# Side-chain choices for a minibinder against an esterase

The site on this esterase posed a mixed chemical problem. It consisted largely of loops, where prolines and other nonpolar side chains lay among carboxylates and exposed backbone groups. A binder had to cover the greasy surface while leaving the polar atoms either a partner or access to water.

Target sequence: MSIPYEYSVVLPEGYTEGKRYPALFALHGKGSNEQDMLGLAEPLKNEFILIGIRGDLPMGQGYQYYELRSLGNPIREMFDRAVGRLEAFIEYAAEKYAVDPARRYVLGFSQGAILAMTLALTMGERIKGIVALNGYISDFVKTEYPQRNIMNMSIFISHGEFDPVFPVKIGYETAAYFKNLNDRVIFKTYPSGHEVNGANRRDVMNFLLEDRLTD

Starting 90-residue minibinder: MDNSEYERRRRERGNEPGITFRRLLRMIRALMDEAIPPSDREGQAARRAFLREVMERFGTDESRMLTPLEARELQDMFYDFSLENGLKLD

Computed backbone of the complex, before any changes:
Amino acid sequence: MSIPYEYSVVLPEGYTEGKRYPALFALHGKGSNEQDMLGLAEPLKNEFILIGIRGDLPMGQGYQYYELRSLGNPIREMFDRAVGRLEAFIEYAAEKYAVDPARRYVLGFSQGAILAMTLALTMGERIKGIVALNGYISDFVKTEYPQRNIMNMSIFISHGEFDPVFPVKIGYETAAYFKNLNDRVIFKTYPSGHEVNGANRRDVMNFLLEDRLTD
Amino acid sequence: MDNSEYERRRRERGNEPGITFRRLLRMIRALMDEAIPPSDREGQAARRAFLREVMERFGTDESRMLTPLEARELQDMFYDFSLENGLKLD
């Protein structure tokens, strides 16, 4: 079966098949691309296998993983397909590269954050942690999708206080949902819009660098 | 929304940095530019009405700093506008 996504991989210096590395799968927002996410994650390049996944649908000058009917209302068939394809891709990459299967992370922004949080629930213990930036968790994911055990998953959720796409109250609601499922949720807000500012990025990098060393 | 978290955050807001009206409005305008084509007559009329409502509510001095509560009000106004007009923002 062909892999449905174009992607870019950054291997750590001194990469060898004799070692296993933590891996970060990066999911971009609507209209963006995998290179933007690799740029965001660049400080991790010597500690992680970095994999930026490009959405398979064009959108403006960039790409997307699924289409919307309207704000917060994805075309369900496309959303469901993207979740399944991303899950399959993460398993494929763990076999292709020297990935430590116990230290796989998903990081996403906006549409990518919505997908990262969905994948946390569908993949459970196969994911060590997620970073979800300026997204939300859909009602239909909470009610219709499989709910695997995420009690030990490390979860970083953040939101821009001035986000005009998703008001910050949505970030608080999202964090509350995950906090009911485990006690390893970090939630932070930043004085930013629908974007990731320097302090936000720094905290994300530190979270991933520290978490990769824990069991 | 967790009500205790919301109330704690609200009480902490006295010293936190705000955002200029201009900066938040530029973000909103950029989103409307992408989501509402110039050829969409009804959408453009809705855009003009929304921006008029914003200026009536917040004034026309775009250089002023919005309080955190004002910024949230503008976010909510735009979110409601986006839902009402079926905008595809994400």
């Amino acid at each position: 079966m062909s892999i449905p996504y174009e992607y870019s991989v950054v291997l750590p210096e001194g990469y060898t098949e004799g070692k296993r590395y933590p891996a970060l799968f990066a999911l971009h927002g609507k209209g963006s691309n995998e290179q933007d996410m690799l740029g965001l994650a660049e400080p991790l390049k010597n500690e992680f296998i970095l994999i930026g996944i490009r959405g398979d649908l064009p959108m403006g000058q960039g790409y997307q993983y699924y289409e919307l009917r309207s704000l917060g209302n994805p075309i369900r068939e496309m959303f469901d397909r993207a979740v399944g394809r991303l899950e399959a891709f993460i398993e494929y990459a763990a076999e292709k590269y020297a990935v430590d299967p116990a230290r796989r992370y998903v990081l996403g922004f906006s549409q990518g954050a919505i997908l990262a949080m969905t994948l946390a629930l569908t993949m459970g213990e196969r994911i060590k942690g997620i970073v979800a930036l300026n997204g939300y968790i859909s009602d239909f994911v909470k009610t219709e999708y499989p709910q695997r055990n995420i009690m030990n998953m490390s979860i970083f959720i953040s939101h821009g206080e001035f986000d005009p796409v998703f008001p910050v109250k949505i970030g608080y609601e999202t964090a509350a949902y995950f906090k009911n499922l485990n006690d390893r949720v970090i939630f932070k807000t930043y004085p930013s819009g629908h974007e990731v500012n320097g302090a936000n990025r720094r905290d994300v990098m530190n979270f991933l660098l520290e978490d990769r060393l824990t069991d | 929304m967790d009500n205790s978290e919301y109330e704690r955050r609200r009480r902490e807001r006295g010293n936190e940095p705000g955002i200029t009206f201009r900066r938040l409005l530029r973000m909103i305008r950029a989103l409307m530019d992408e989501a509402i084509p110039p050829s969409d007559r009804e959408g453009q009329a809705a855009r003009r009405a929304f921006l008029r409502e914003v200026m009536e509510r917040f004034g026309t001095d775009e250089s002023r700093m919005l309080t955190p509560l004002e910024a949230r009000e503008l976010q909510d106004m735009f979110y409601d506008f986006s839902l009402e007009n079926g905008l595809k923002l994400d």

All structures were computed, and every binding outcome was inferred from them without experimental measurement. Each candidate was made from the best design so far, called the reference, and compared with it.

## Arg23Pro/Leu87Phe

In the starting binder, Arg23 in helix 2 formed a salt bridge with target Glu195, and Leu87 in the tail shared a backbone hydrogen bond with target Leu71. Computed binding went down sharply with the pair, and no reliable pose emerged. Proline cannot form that bridge and may have distorted the helix, but the two effects were not separated.

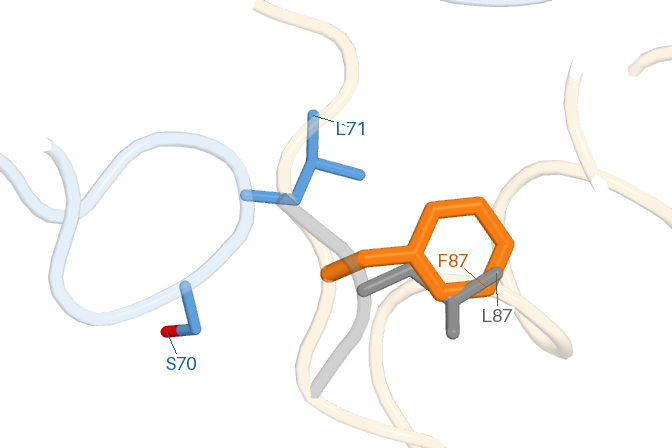
Leu87Phe laid onto the earlier pose near target Ser70 and Leu71, with the old side chain gray, the new one orange and target residues blue. In every panel, a dashed line is a polar contact in that particular model; the text counts only contacts that most of the models share.

## Phe78Arg

The binder's Phe78, in helix 4, rested against target Pro164. With arginine there, the modelled interface deteriorated greatly. Arg78 hydrogen-bonded to the backbone of target Pro164 and Val165, while binder Lys88 lost contact with target Leu68. The new bonds probably could not repay the loss of ring packing and the cost of partly burying a charge.

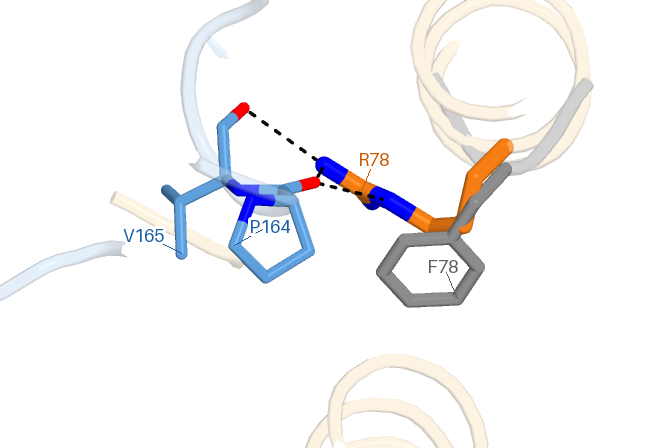
Phe78Arg beside target Pro164 and Val165.

## Ile28Leu/Leu87Ile

Binder Ile28 in helix 2 only grazed target Pro164, and Leu87 made its backbone bond to target Leu71. Exchanging each for its isomer sent computed binding far down. The binder could not be placed with confidence, so no contacts were available to explain the loss or assign it to either substitution.

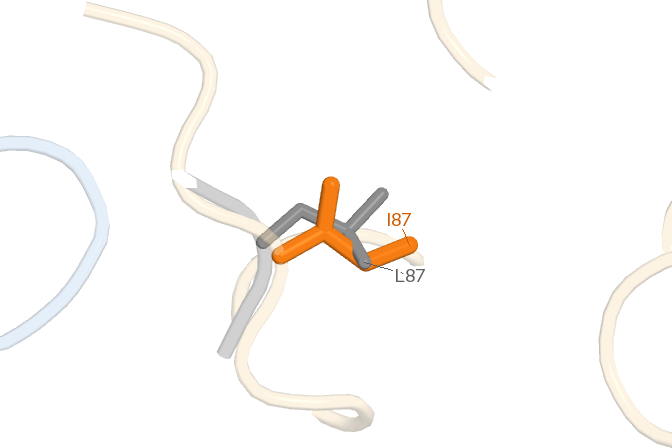
Leu87Ile, with no target residue near enough to show.

## Asp90Val

The binder's last residue, Asp90, lay against target Leu68 and Phe166. Valine left computed binding about level. It touched target Val165, Phe166 and His194, while binder Lys88 lost target Leu68, suggesting an even trade of contacts.

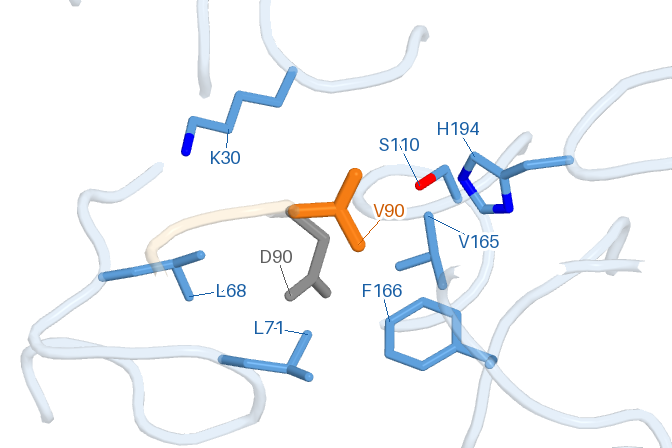
Asp90Val among target residues including Leu68, Val165, Phe166 and His194.

## Arg9Val

Arg9, in the binder's first helix, leaned on target Tyr172. The modelled interface was essentially unchanged by valine, and the starting design remained the reference. Val9 still reached Tyr172, so a short nonpolar side chain apparently sufficed for that contact.

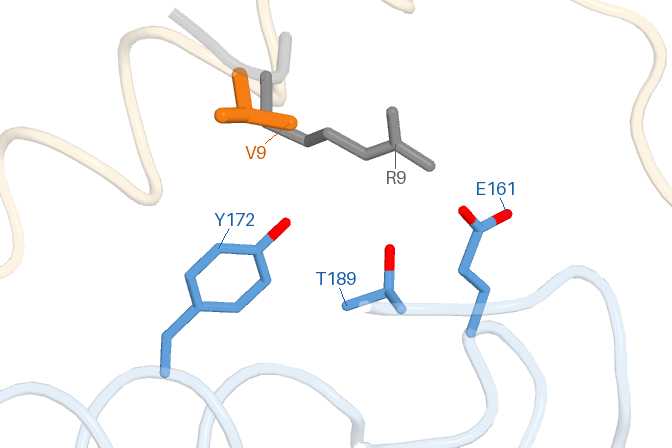
Arg9Val with target Glu161, Tyr172 and Thr189.

## Arg72Trp

In helix 4, binder Arg72 touched target Val168. Computed binding went up markedly with tryptophan, and this candidate became the reference. Trp72 kept the Val168 contact, added target Phe162 and hydrogen-bonded to the backbone of target Glu161. Nearby, binder Gln75 gained a bond to the Val168 backbone and lost its Phe162 contact. The indole probably suited this spot because it combines a broad nonpolar face with a hydrogen-bond donor.

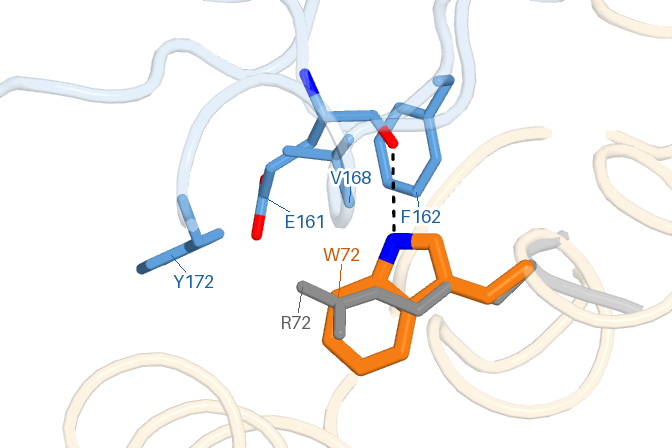
Arg72Trp with target Glu161, Phe162, Val168 and Tyr172.

## Phe78Tyr

This substitution added a hydroxyl to the binder ring that covered target Pro164. The modelled interface deteriorated severely. Tyr78 still met Pro164, so the contacts did not explain the drop, although a poorly accommodated hydroxyl was one possibility.

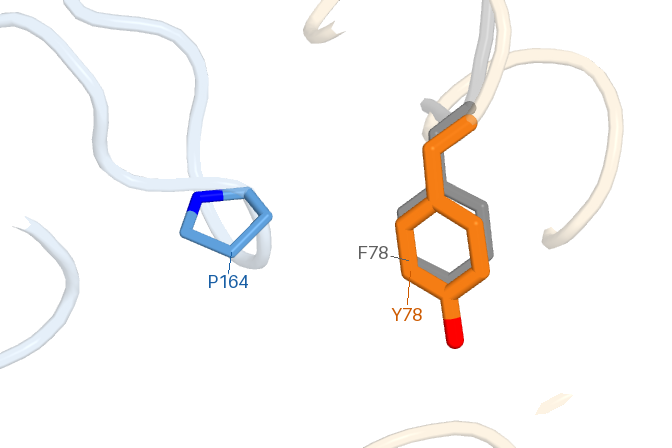
Phe78Tyr next to target Pro164.

## Asp90Glu

In the Trp72 reference, binder Asp90 hydrogen-bonded to target Ser110 and His194 and touched Phe166. Lengthening it made little difference to computed binding, and aspartate was kept. Glu90 contacted target Leu68, Tyr136 and Phe166, with hydrogen bonds to Tyr136, the Gly72 backbone and, through its own backbone, Ser110. The chain end seemed to have several comparable arrangements.

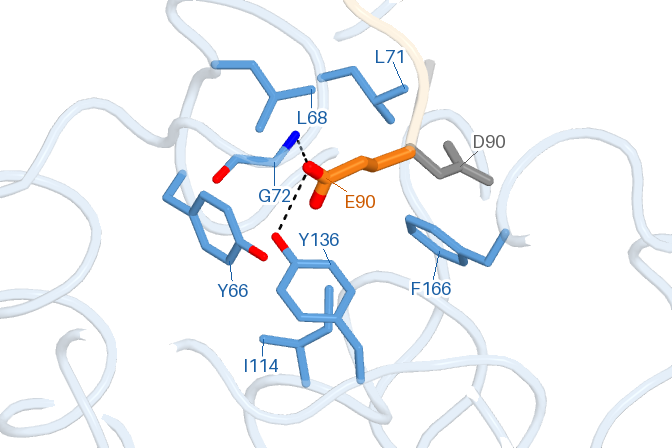
Asp90Glu amid target residues including Leu68, Gly72, Tyr136 and Phe166.

## Leu24Gly/Leu87Phe

Binder Leu24 in helix 2 lightly brushed target Phe162 and Pro164, while Leu87 paired with the backbone of target Leu71. Together, the substitutions brought computed binding down. Phe87 preserved the backbone bond, but Gly24 had no lasting target contact. Binder Met27 also lost target Gly193, and binder Glu16 came near the like-charged target Glu161. Glycine may have loosened helix 2, though neither substitution was tested alone.

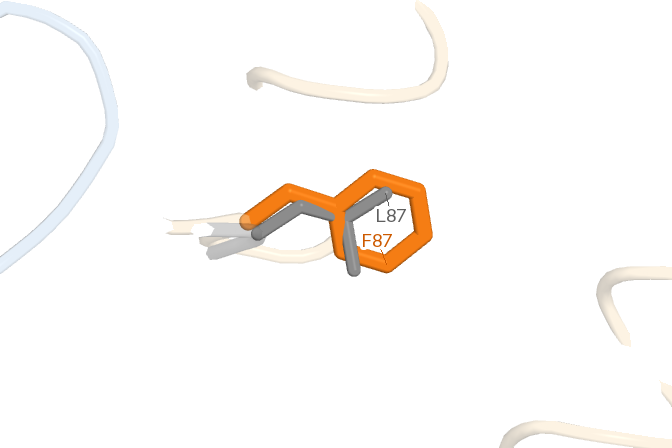
Leu87Phe, with no target residue within drawing range.

## Arg9Val alongside Trp72

With Trp72 present, binder Arg9 formed a salt bridge to target Glu161 as well as touching Tyr172. The modelled interface improved with valine, which was carried into the reference. Val9 retained only the Tyr172 contact, so the contacts did not account for the gain. Since the same substitution had been neutral earlier, a compact side chain may have fitted better once Trp72 also engaged Glu161.

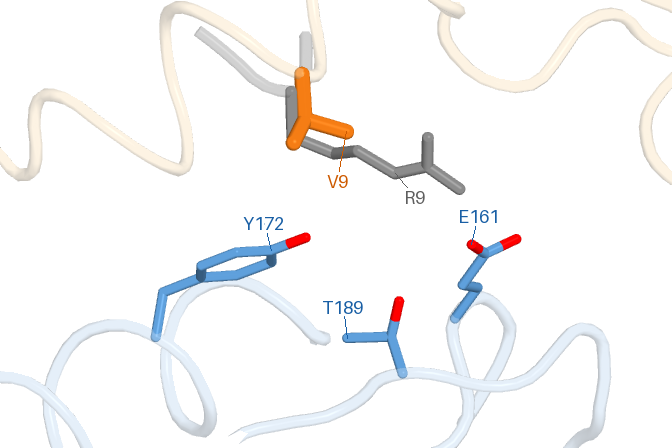
Arg9Val near target Glu161, Tyr172 and Thr189.

## Met27His

From helix 2, binder Met27 lay across target Pro164 and Gly193. Computed binding went down steeply with histidine. His27 kept Pro164 but touched target His194 in place of Gly193. A rigid, polar ring probably followed this surface less well than flexible, nonpolar methionine.

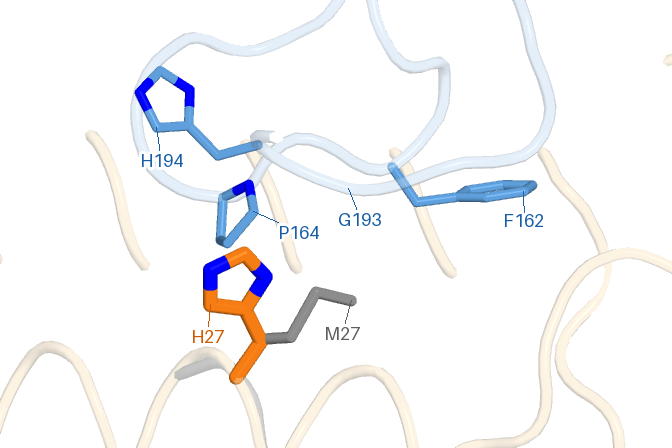
Met27His with target Phe162, Pro164, Gly193 and His194.

## Tyr6Phe

Binder Tyr6 in helix 1 sat against target Lys169 and Tyr172. Computed binding held steady without the hydroxyl, and the reference stood. Phe6 kept both contacts and added target Val168, which suggested that the hydroxyl contributed little.

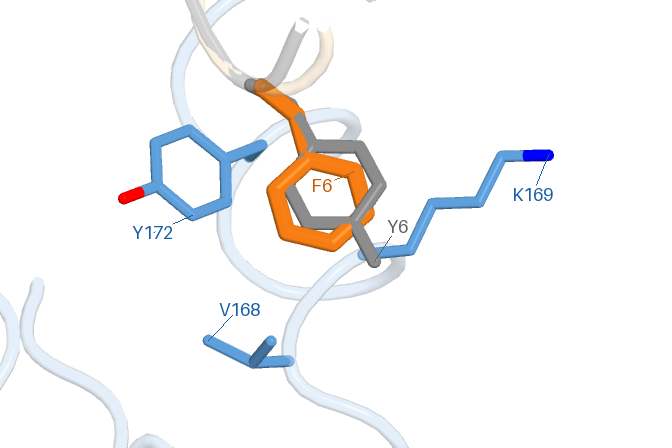
Tyr6Phe beside target Val168, Lys169 and Tyr172.

## Gln75Ile/Asp90Glu

Binder Gln75 in helix 4 hydrogen-bonded to the backbone of target Glu161, Asp163 and Val168, and rested on Asp163 and Pro167. In this reference, binder Asp90 touched target Leu68, Leu71 and Phe166 and bonded to Tyr136 and the Gly72 backbone. Computed binding went up, and both substitutions entered the reference.

Ile75 nestled against target Phe162, Asp163, Pro164 and Pro167, while Glu90 kept only Phe166. Nonpolar packing on this proline-rich loop may have been worth more than hydrogen bonds that required stripping water from glutamine. The earlier neutral result for Asp90Glu pointed toward Ile75, but it predated Val9, and Gln75Ile was never tested alone.

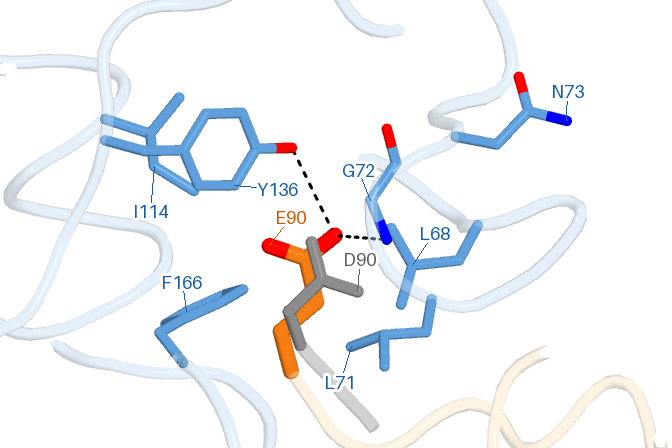
Asp90Glu with target residues including Leu68, Leu71, Gly72, Tyr136 and Phe166.

## Asn3Arg

Near the binder's N terminus, Asn3 touched and hydrogen-bonded to target Glu173. Arginine left the modelled interface about as good as before. Arg3 found no stable partner despite its complementary charge, while binder Arg13 gained packing against target Glu161, possibly offsetting the loss.

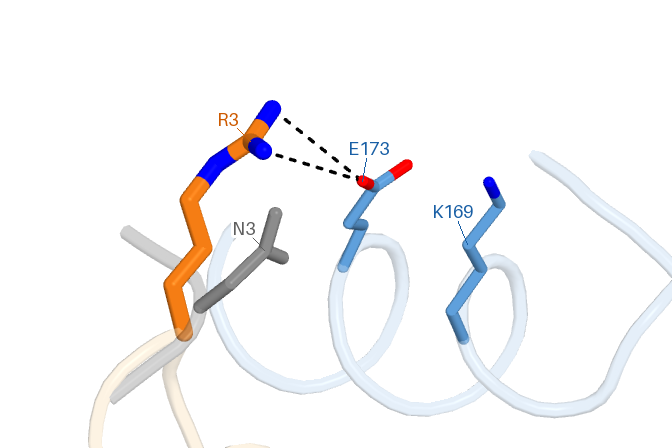
Asn3Arg near target Lys169 and Glu173.

## Asn3Tyr

Tyrosine next replaced binder Asn3, the partner of target Glu173. Computed binding scarcely moved. Tyr3 made no persistent target contact, and binder Arg13 again settled against target Glu161. Both variants implied that the bond to Glu173 was dispensable.

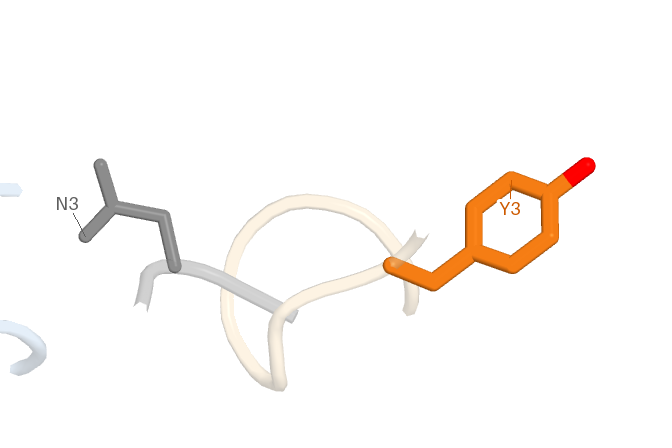
Asn3Tyr, with the old binder laid onto the new pose and no target residue close enough to draw.

## Val9Tyr

Binder Val9 contacted target Tyr172. Tyrosine produced no clear change in computed binding, so valine stayed. Tyr9 kept Tyr172 and both touched and hydrogen-bonded to target Glu161. Binder Glu5 gained a salt bridge with target Lys179, and binder Glu90 bonded to the backbone of target Gly72 and Gln111. These polar gains may only have repaid the cost of displacing water.

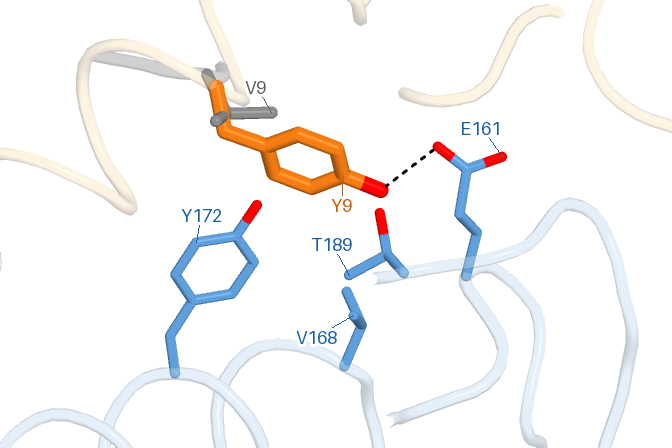
Val9Tyr with target Glu161, Val168, Tyr172 and Thr189.

## Leu83Gln

Late in helix 4, binder Leu83 pressed against target Leu71. The modelled interface fared much the same with glutamine, which was not carried forward. Gln83 only skimmed target Ser70, Leu71 and Asn73. Binder Tyr79 and Leu89 also covered Leu71 in the reference, perhaps making Leu83 redundant.

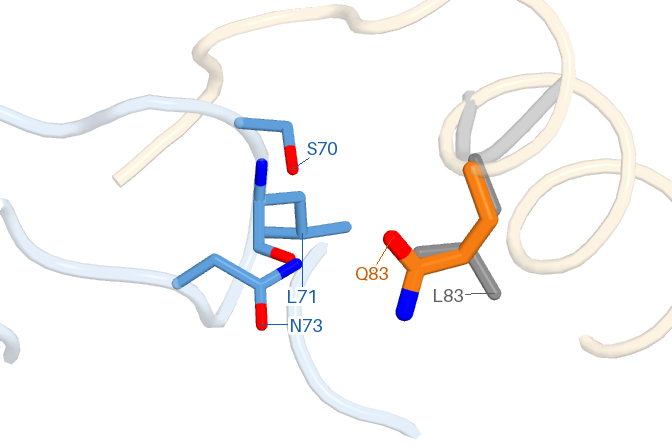
Leu83Gln beside target Ser70, Leu71 and Asn73.

## Arg9Val/Arg72Trp/Gln75Ile/Asp90Glu

The best design in the series carried these four substitutions. Its computed binding was far above that of the start, and its interface was predicted with confidence.

Final sequence: MDNSEYERVRRERGNEPGITFRRLLRMIRALMDEAIPPSDREGQAARRAFLREVMERFGTDESRMLTPLEAWELIDMFYDFSLENGLKLE

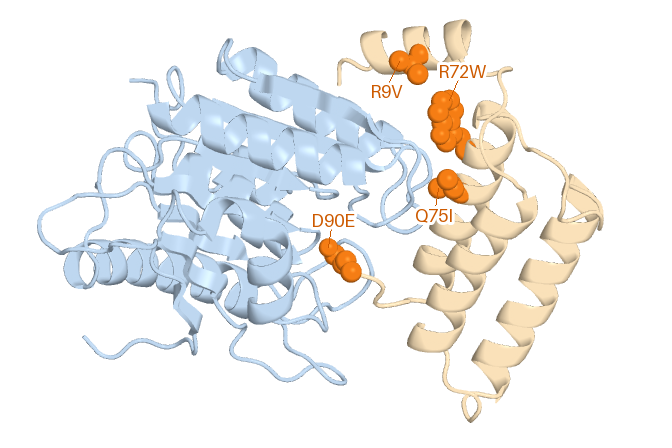
The whole final complex, with the target pale blue, the binder pale orange and side chains that differ from the start as orange spheres.

## What the predictions favored

The predictions favored nonpolar cover over the target stretch from Glu161 to Val168. Binder helix 4 supplied a large aromatic with a hydrogen-bond donor at 72, a branched aliphatic at 75 (adopted together with Glu90) and phenylalanine at 78. Methionine suited position 27, and valine was preferred to arginine at 9 once Trp72 was present, with tyrosine about equal. Binder positions 3, 6, 83 and 90 tolerated the alternatives tried.

The best design also retained the salt bridge from Arg23 to target Glu195 and the backbone bond from Leu87 to target Leu71. Every candidate that altered Leu87 together with helix 2 lost computed binding, so both regions warranted caution, particularly over proline or glycine in the helix. Above all, the models argued against more polar side chains at 27 and 78, beside target Pro164, and against treating added hydrogen bonds as evidence of a better interface.